# An antibody Fv against 2-hydroxy-3-oxopropionate reductase

The target was 2-hydroxy-3-oxopropionate reductase from Klebsiella pneumoniae, possibly a single domain of it: MSTLPKVAVLGLGAMGHAFASNLLKNGFTVAGWNRSPARGEDLQAHGLSLHATPQQAVADAEVIISMLADGEATLEVLAQIAPACQPQAIYCQMGTIGLPETRQAIALLRELQPAMTYIDAPVSGTKAPAEKAVEVARSSAESDAMA

The starting binder was an antibody Fv, made of a heavy and a light variable domain: VH: EVQLQESGPSLVKPSQTLSLTCSVTGDSITSDVWSWIRKFPGNKLEYMGYIDGLGNTYYHPSLKSRISITRDTSKNQYYLQLNSVTTEDTATYYCARFTMDYWGQGTSVTVSS VL: DIVLTQSPATLSVTPGDSVSLSCRASQSIFILLHWYQQKSHESPRLLIKYAKSLVSGIPSRFSGSGSGTDFTLSINSVETEDFGMYFCQQALRAPYTFGGGTKLEIK

Predicted starting complex, target first:
Amino acid sequence: MSTLPKVAVLGLGAMGHAFASNLLKNGFTVAGWNRSPARGEDLQAHGLSLHATPQQAVADAEVIISMLADGEATLEVLAQIAPACQPQAIYCQMGTIGLPETRQAIALLRELQPAMTYIDAPVSGTKAPAEKAVEVARSSAESDAMA
Amino acid sequence: EVQLQESGPSLVKPSQTLSLTCSVTGDSITSDVWSWIRKFPGNKLEYMGYIDGLGNTYYHPSLKSRISITRDTSKNQYYLQLNSVTTEDTATYYCARFTMDYWGQGTSVTVSS
Amino acid sequence: DIVLTQSPATLSVTPGDSVSLSCRASQSIFILLHWYQQKSHESPRLLIKYAKSLVSGIPSRFSGSGSGTDFTLSINSVETEDFGMYFCQQALRAPYTFGGGTKLEIK
């Protein structure tokens, strides 16, 4: 059986918490980080590896799901984590940010870790957030086929 | 290669509207974010605002009541309008791609009676 | 607005000298700082992105360092074509403000 990718979820607000919970339910290894450490503690009983820093959360991740509050938070965290990421890891932006912030995020990632893939996958209004997280994680494991 | 070129009047009278055009070649203006920047006498640079690929705009708060950035995708041009100008709006005006890797040559605008 | 303070305002040097230009932000901007050169009658030229990443085609005598609030642009062995204005700009939050500039001039 091929192994599921190791996933990091950055931002454990209502949506990110749901993403992490559903990934755990589907057998993924999940690391999590949130600026407020109390967020996500309940998921540790379900196997979440909750980390004190975003750098620690992404260190072993093959797929990184970002659900941060806004573009400024996204850029801040991306600048911190990019040097710590696996060179071939996939960064999935699932939080909604503006087009200028998206351009900045792509440019920043390309500068700091050019082998990483950036995927813009904002949550659809027609799909449950938890279903979306599993879909993104599985699609990222098959990234060559999804080119 | 992306190239940007500013055009418009070099002299504008106080209380009038300053209108400038940025002509873009080498990329579609709908695929990126495009900025206006000005440099005052004394070498002070001010980021004025942008227009993105969907036509959404951002304006510097100090200019928000007077500024408009628009575009014409069929001409691959975007525009600056600055209403009710004063001598304090005398500057060199630049258009630039949002990532600041490509700038126009700049156009010098004097606001004077 | 995030304020960027550049110092010194003017730096007079002889070609071959090594120099450092300072940019200080009023709040943390992490590594989201860019450096520009502007010579007389030219448009600004991007030198360094994200505090320390040298832009392709820029001579290796230019380097950047710093994070948070304190940033430095260094020029090792200044050449005659390096004289002009130098600006920093923060890229964290609109308006993407510029520093007041440092003039690098021949002594």
């Amino acid at each position: 059986m091929s192994t599921l990718p190791k996933v990091a979820v950055l931002g454990l607000g209502a949506m990110g918490h749901a993403f992490a919970s559903n990934l755990l339910k589907n057998g993924f290894t999940v690391a999590g980080w949130n600026r407020s450490p109390a967020r996500g503690e309940d998921l540790q009983a379900h196997g979440l590896s909750l980390h004190a820093t975003p750098q620690q959360a992404v260190a072993d991740a093959e797929v990184i799901i970002s659900m941060l509050a806004d573009g400024e938070a996204t850029l801040e965290v991306l600048a911190q984590i990019a040097p710590a990421c696996q060179p071939q890891a996939i960064y999935c932006q699932m939080g909604t940010i503006g087009l200028p912030e998206t351009r900045q995020a792509i440019a920043l990632l390309r500068e700091l870790q050019p082998a990483m893939t950036y995927i813009d996958a904002p949550v659809s209004g027609t799909k449950a957030p938890a279903e979306k997280a599993v879909e993104v994680a599985r699609s990222s494991a098959e990234s060559d086929a999804m080119a | 290669e992306v190239q940007l070129q500013e055009s418009g009047p070099s002299l504008v009278k106080p209380s009038q509207t300053l209108s400038l055009t940025c002509s873009v070649t080498g990329d579609s203006i709908t695929s990126d974010v495009w900025s206006w920047i000005r440099k005052f006498p004394g070498n002070k640079l001010e980021y004025m605002g942008y227009i993105d690929g969907l036509g959404n705009t951002y304006y510097h708060p100090s200019l928000k009541s007077r500024i408009s950035i628009t575009r014409d995708t069929s001409k691959n041009q975007y525009y600056l309008q600055l209403n009710s100008v004063t001598t304090e709006d005398t500057a060199t005006y630049y258009c630039a791609r949002f990532t600041m890797d490509y700038w126009g040559q700049g156009t010098s605008v004097t606001v004077s009676s | 607005d995030i304020v960027l303070t550049q110092s010194p305002a003017t730096l007079s040097v002889t070609p071959g000298d090594s120099v450092s230009l300072s940019c200080r932000a009023s709040q943390s901007i992490f590594i989201l700082l860019h450096w520009y050169q502007q010579k007389s009658h030219e448009s600004p030229r991007l030198l360094i992105k994200y505090a320390k990443s040298l832009v392709s085609g820029i001579p290796s005598r230019f380097s950047g360092s710093g994070s948070g609030t304190d940033f430095t642009l260094s020029i090792n062995s200044v050449e005659t074509e390096d004289f002009g204005m130098y600006f920093c700009q923060q890229a964290l939050r609109a308006p993407y403000t510029f520093g007041g500039g440092t003039k690098l001039e021949i002594k």

The site lay on two helical stretches of the target, one beginning near Glu72 and the other running from Leu99 to Leu112. It combined nonpolar side chains, such as Leu99, Pro100 and Leu108, with polar and charged ones, such as Glu72, Arg103, Gln104 and Glu111. The heavy chain covered the Leu99 end, while the light chain reached from Glu72 across to Glu111.

Binder residues carry the prefix H: or L: for the heavy or light chain, and residues without a prefix belong to the target. Numbering is sequential along each chain and follows no antibody scheme. All structures and binding outcomes here were predicted from models of the complex, and none was measured. Each mutant was built on the best design so far and compared with it.

## CDR-L3, CDR-L2 and the Leu99 patch

The first mutant changed L:alanine 94 to glutamine, in CDR-L3, and ranked far lower than the starting design. The alanine had made no steady contact with the target, and with glutamine the complex could not be modeled with confidence. The contacts offered no explanation, and the starting design was kept.

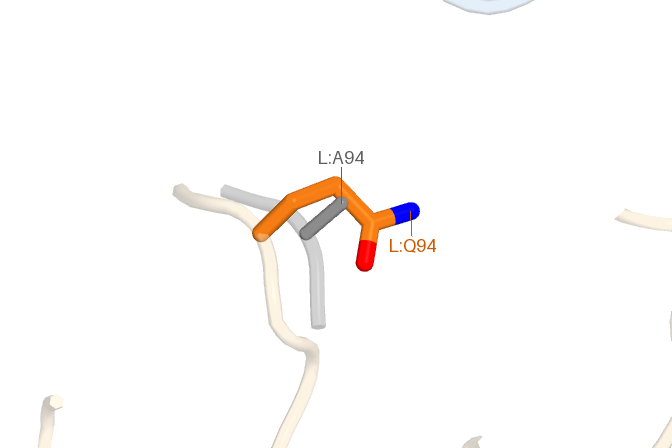
L:alanine 94 to glutamine, with the old side chain in gray and the new one in orange; target residues, blue in these close-ups, are too distant to appear here. Each close-up shows one of several predicted models, with close polar atoms joined by dashes; the description keeps to bonds found in a majority of the models.

In the same loop, substitution of L:alanine 91 to threonine was predicted to stabilize the complex. The alanine had bonded to Gln104 only through its backbone. Threonine kept that hydrogen bond and added another, as its small hydroxyl-bearing side chain is suited to do beside an amide.

The surrounding contacts also shifted. H:Val33 reached Leu99, and L:Phe30 reached Ala79 and Gln80. Meanwhile L:Ile31 left Ala79, L:Tyr50 left Leu108, and the framework residue L:Lys49 lost its salt bridge to Glu111. The added hydrogen bond was a plausible source of the gain, though the repacking may have contributed. L:Thr91 was carried forward.

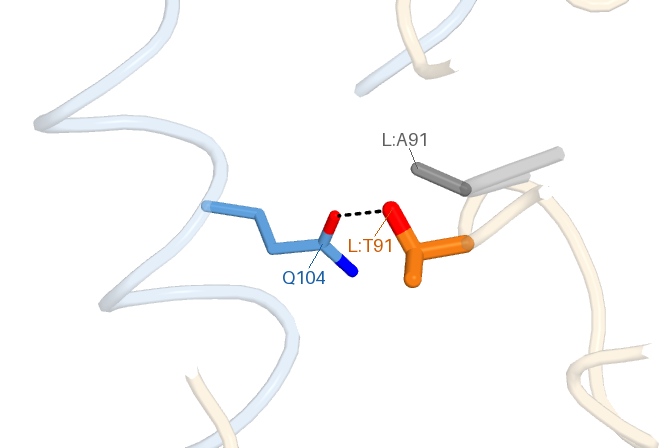
L:alanine 91 to threonine, shown with target Gln104.

Changing H:aspartate 52 to methionine, in CDR-H2, was computed to be highly unfavorable. The aspartate had rested against Leu99, and the mutant yielded no reliable binding arrangement. A nonpolar side chain might seem the natural partner for a leucine, but nonpolar character alone was evidently not enough. The aspartate stayed.

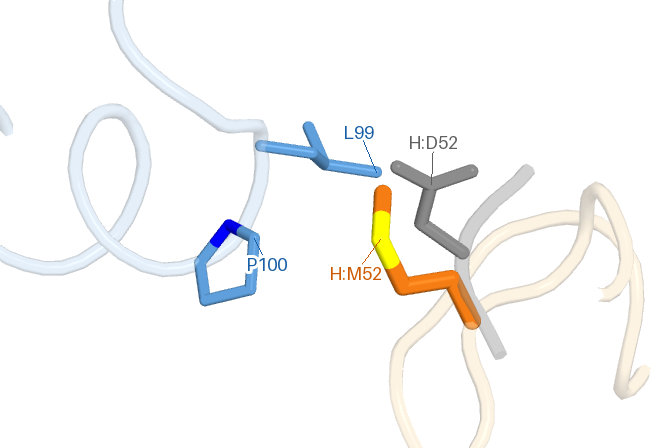
H:aspartate 52 to methionine, beside target Leu99 and Pro100.

The next mutant combined L:serine 53 to threonine, in CDR-L2, with L:alanine 94 to glutamine, and it ranked higher. Threonine preserved the serine's hydrogen bond to Glu111 and also packed against that residue, consistent with its extra methyl group. L:Gln94 only grazed Glu101, where alanine had made no lasting contact.

The glutamine had fared very poorly on its own in the starting design, so its effect seemed to depend on context, which now included L:Thr91 and L:Thr53. Neither substitution was tested alone on this background, and neither could be given the credit. Both entered the best design so far.

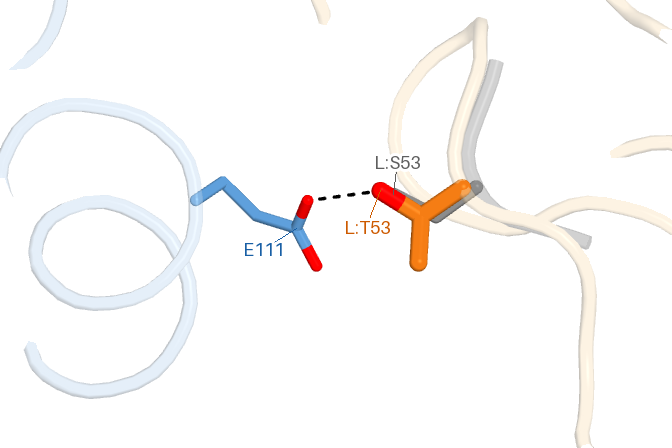
L:serine 53 to threonine, shown with target Glu111.

Substitution of H:aspartate 52 to tyrosine was predicted to improve binding. By this stage the aspartate made only glancing contact with Leu99 and Pro100, whereas tyrosine packed against both. Aromatic rings often lie well against proline. Given the methionine result, the benefit probably came from a broad, rigid face more than from simply removing the charge. H:Tyr52 was retained.

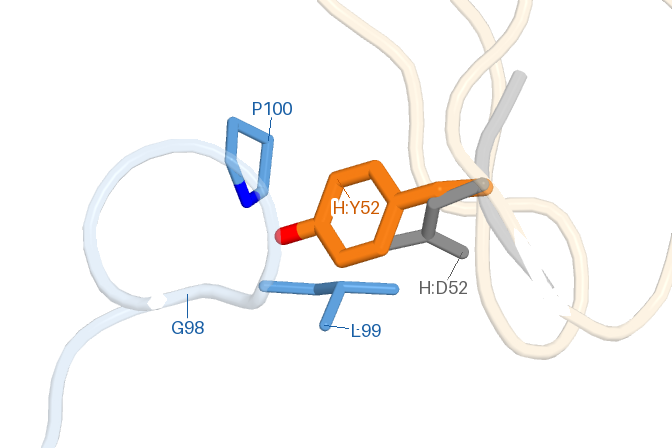
H:aspartate 52 to tyrosine, with target Gly98, Leu99 and Pro100.

## The Glu76 helix and the Arg103 edge

In CDR-L1, the mutant changing L:phenylalanine 30 to leucine was inferior by the score. Phenylalanine had spanned Glu76, Ala79 and Gln80 along the helix. Leucine held the first two but did not reach Gln80, and L:Leu92 also lost its contact with Leu75. The smaller side chain apparently covered this surface less well, and the phenylalanine was kept.

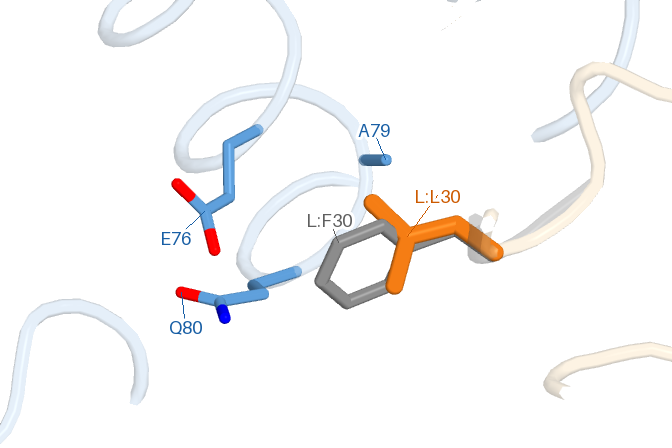
L:phenylalanine 30 to leucine, with target Glu76, Ala79 and Gln80.

Changing H:serine 31 to arginine, in CDR-H1, left the ranking essentially unchanged. Both residues hydrogen-bonded to Arg103 through the backbone, which any side chain could in principle support. The arginine added no contact of its own and was not adopted.

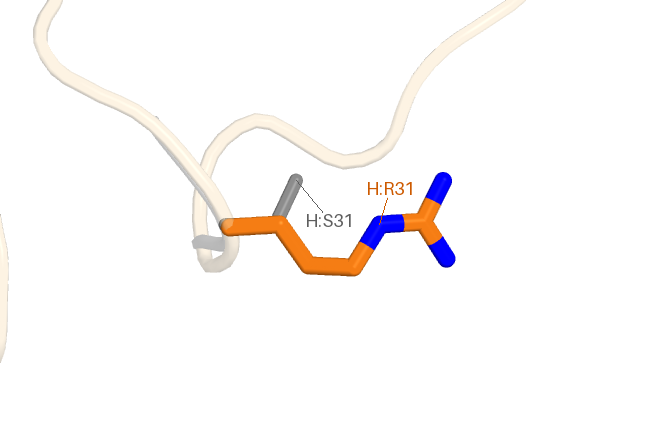
H:serine 31 to arginine, with no target residue near enough to be drawn.

Substitution of L:leucine 92 to tyrosine, in CDR-L3, was predicted to destabilize the complex severely. Leucine had packed against Leu75 and Glu76, but tyrosine retained only Glu76. In addition, L:Phe30 lost its contact with Glu76, and L:Thr91 lost a hydrogen bond to Gln104. The larger ring probably did not fit the leucine's place and disturbed its neighbors. L:Leu92 remained.

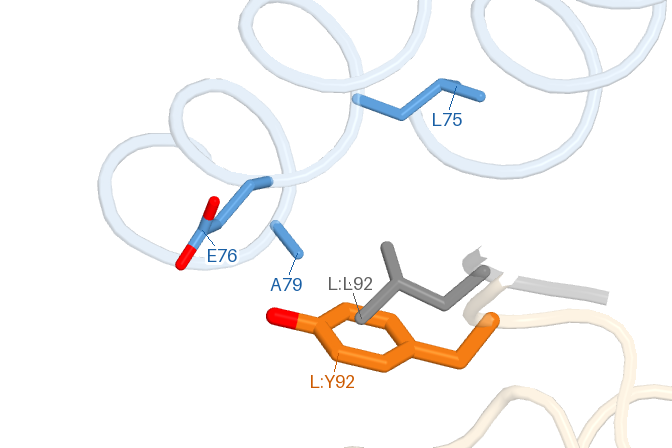
L:leucine 92 to tyrosine, with target Leu75, Glu76 and Ala79.

## Around Pro100, Gln104 and Leu108

A double mutant changed H:tyrosine 52 to leucine and, in CDR-H3, H:phenylalanine 98 to leucine, and it ranked far lower. The tyrosine had covered Leu99 and Pro100, and the phenylalanine had covered Pro100 and Gln104. Without these rings, no dependable model of the complex emerged. The loss of aromatic packing around the proline was a likely cause, but this mutant could not separate the two effects. Both substitutions were discarded.

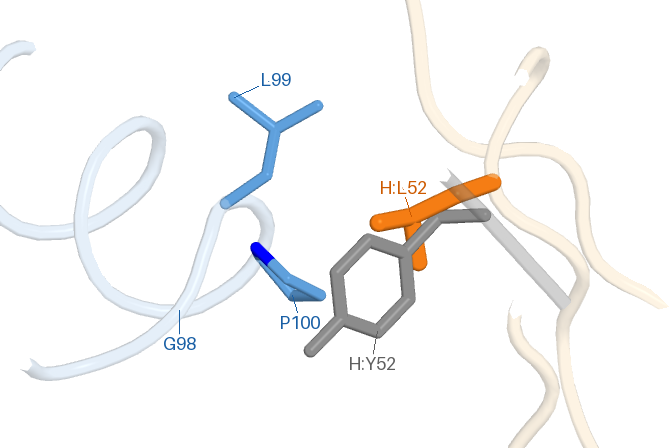
H:tyrosine 52 to leucine, with target Gly98, Leu99 and Pro100.

Changing L:leucine 32 to phenylalanine, in CDR-L1, was computed to be unfavorable. Leucine had contacted only Leu108, and phenylalanine extended to Leu75 and Gln104 as well. However, L:Tyr50, which by then lay against Leu108 again, lost that contact. The ring may have crowded the space between the helices, so that touching more residues did not mean fitting better. The leucine was kept.

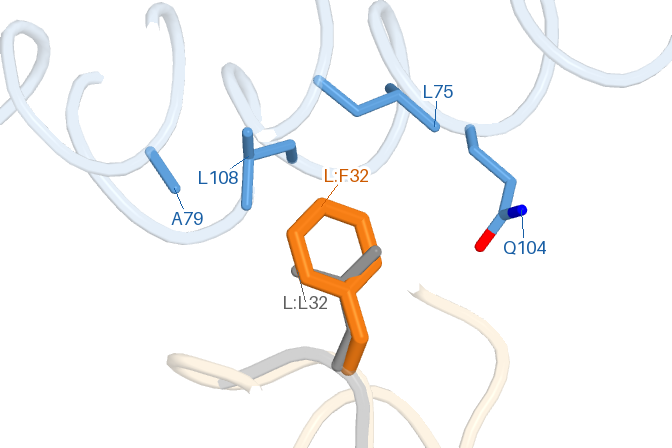
L:leucine 32 to phenylalanine, with target Leu75, Ala79, Gln104 and Leu108.

Substitution of H:tyrosine 52 to arginine was predicted to impair binding greatly. The tyrosine's packing on Leu99 and Pro100 gave way to a complex that could not be placed with confidence. Arginine, like methionine, is long and flexible, and it also brought a charge to a nonpolar patch. This was consistent with a preference for a flat ring, and H:Tyr52 stayed.

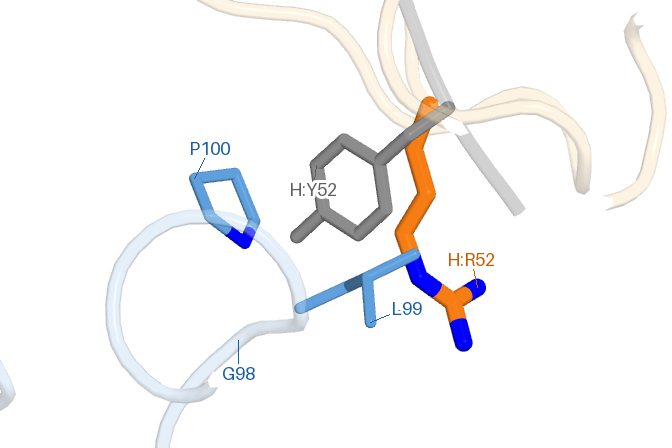
H:tyrosine 52 to arginine, laid onto the earlier design's pose, with target Gly98, Leu99 and Pro100.

On its own, the change of H:phenylalanine 98 to leucine was far inferior by the score. Leucine still touched Pro100 but no longer packed against Gln104, suggesting that the ring was needed to span the two. This substitution alone could therefore have accounted for the double mutant's poor showing, which left the effect of leucine at H:52 unresolved. H:Phe98 was kept.

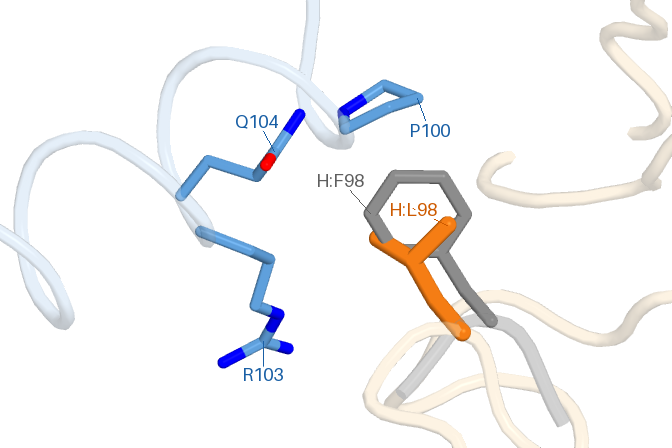
H:phenylalanine 98 to leucine, with target Pro100, Arg103 and Gln104.

The mutant changing L:tyrosine 96 to isoleucine, in CDR-L3, ranked much lower. Tyrosine had hydrogen-bonded to Gln104, whereas isoleucine, shorter and lacking a hydroxyl, made no steady contact with the target. L:Thr91 also lost a hydrogen bond to Gln104. The two binder residues seemed to hold this glutamine together, and the tyrosine was retained.

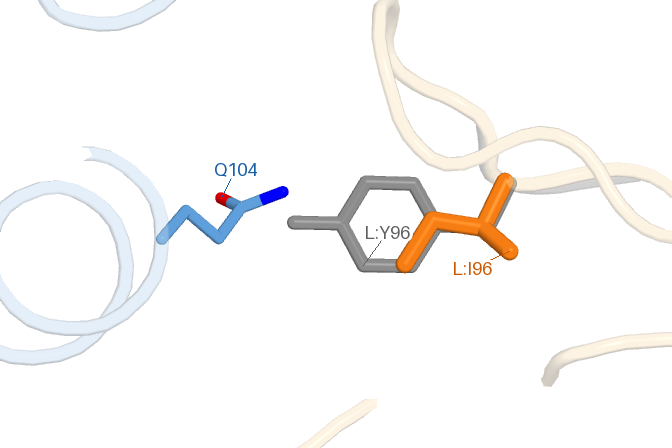
L:tyrosine 96 to isoleucine, shown with target Gln104.

## The charged residues Arg103, Glu111 and Glu76

Substitution of H:aspartate 32 to glutamate, in CDR-H1, was computed to be about neutral. Both acids formed a salt bridge with Arg103, whose flexible side chain could presumably accommodate the extra length. The aspartate was left in place.

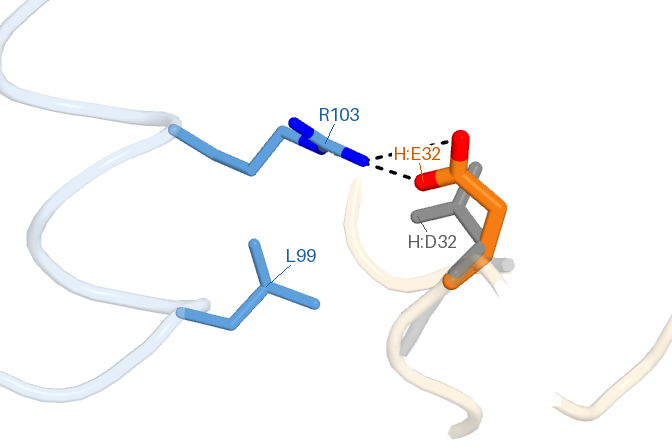
H:aspartate 32 to glutamate, with target Leu99 and Arg103.

In CDR-L2, changing L:tyrosine 50 to asparagine together with L:threonine 53 to alanine was predicted to destabilize the complex greatly. The tyrosine had lain across Ala107, Leu108 and Glu111, which the smaller asparagine merely brushed. Alanine still packed against Glu111 but had no hydroxyl to keep the hydrogen bond. Either loss could have mattered, and their shares were unknown. Neither substitution was kept.

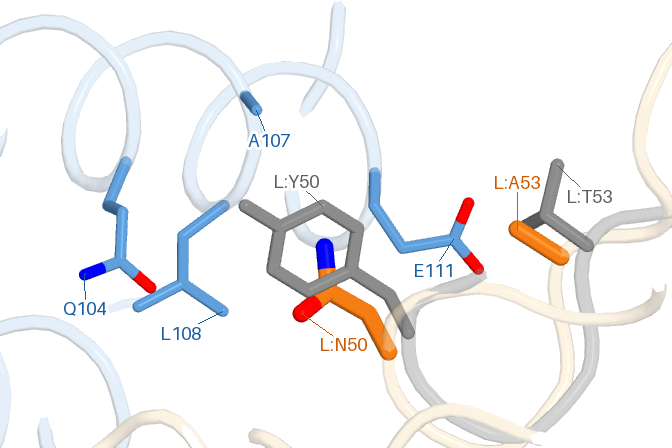
L:tyrosine 50 to asparagine and L:threonine 53 to alanine, with target Gln104, Ala107, Leu108 and Glu111.

Changing L:phenylalanine 30 to arginine was computed to be strongly unfavorable. Arginine replaced the packing on Glu76 with a salt bridge and still contacted Ala79 and Gln80, so the contacts alone did not explain the drop. Taken with the leucine mutant, the result suggested that this surface preferred an aromatic face, for which an exposed ion pair was a poor exchange. L:Phe30 remained.

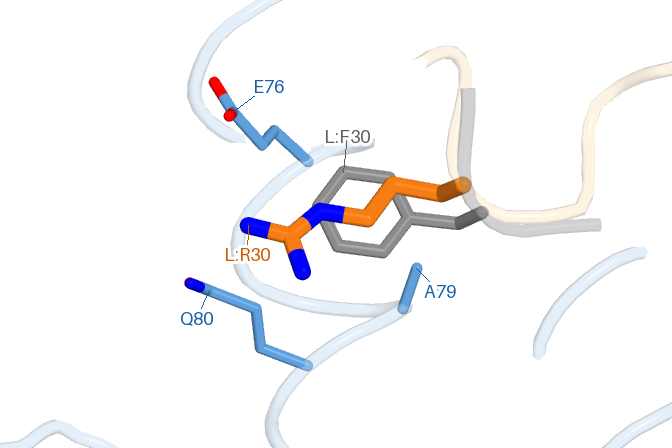
L:phenylalanine 30 to arginine, with target Glu76, Ala79 and Gln80.

## The resulting interface

The best design overall carried H:aspartate 52 to tyrosine, L:serine 53 to threonine, L:alanine 91 to threonine and L:alanine 94 to glutamine. It ranked far higher than the starting design, and its interface was predicted with confidence. In this model L:Gln94 made a backbone hydrogen bond to Glu72, and L:Arg93 formed salt bridges with Glu72 and Glu76.

Its sequence was: VH: EVQLQESGPSLVKPSQTLSLTCSVTGDSITSDVWSWIRKFPGNKLEYMGYIYGLGNTYYHPSLKSRISITRDTSKNQYYLQLNSVTTEDTATYYCARFTMDYWGQGTSVTVSS VL: DIVLTQSPATLSVTPGDSVSLSCRASQSIFILLHWYQQKSHESPRLLIKYAKTLVSGIPSRFSGSGSGTDFTLSINSVETEDFGMYFCQQTLRQPYTFGGGTKLEIK

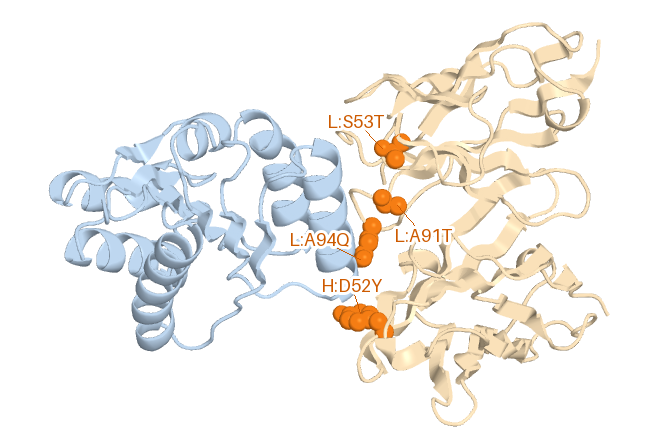
The whole final complex, with the target in pale blue, the binder in pale orange and the side chains that differ from the start as orange spheres.

## What the target wants from a binder

The predictions favored aromatic rings on the helix surfaces: H:Tyr52 and H:Phe98 around Leu99 and Pro100, and L:Phe30 along Glu76, Ala79 and Gln80. At Gln104 they favored hydrogen bonds from the hydroxyl-bearing L:Thr91 and L:Tyr96. Near Leu108 and Glu111 they favored L:Tyr50 with L:Thr53, although these were replaced only as a pair. Leucine was preferred at L:32 and L:92, next to Leu108 and Leu75. The Arg103 edge was more permissive, accepting either acid at H:32 and either serine or arginine at H:31.

The models argued against enlarging the two leucines to rings, trading the rings for aliphatic or positively charged side chains, and removing hydrogen-bond partners from Gln104. Glutamine at L:94 was supported only in the company of the two threonines. An added contact or salt bridge was not enough to improve predicted binding, and the substitutions that did so kept their existing contacts while fitting more closely against the target.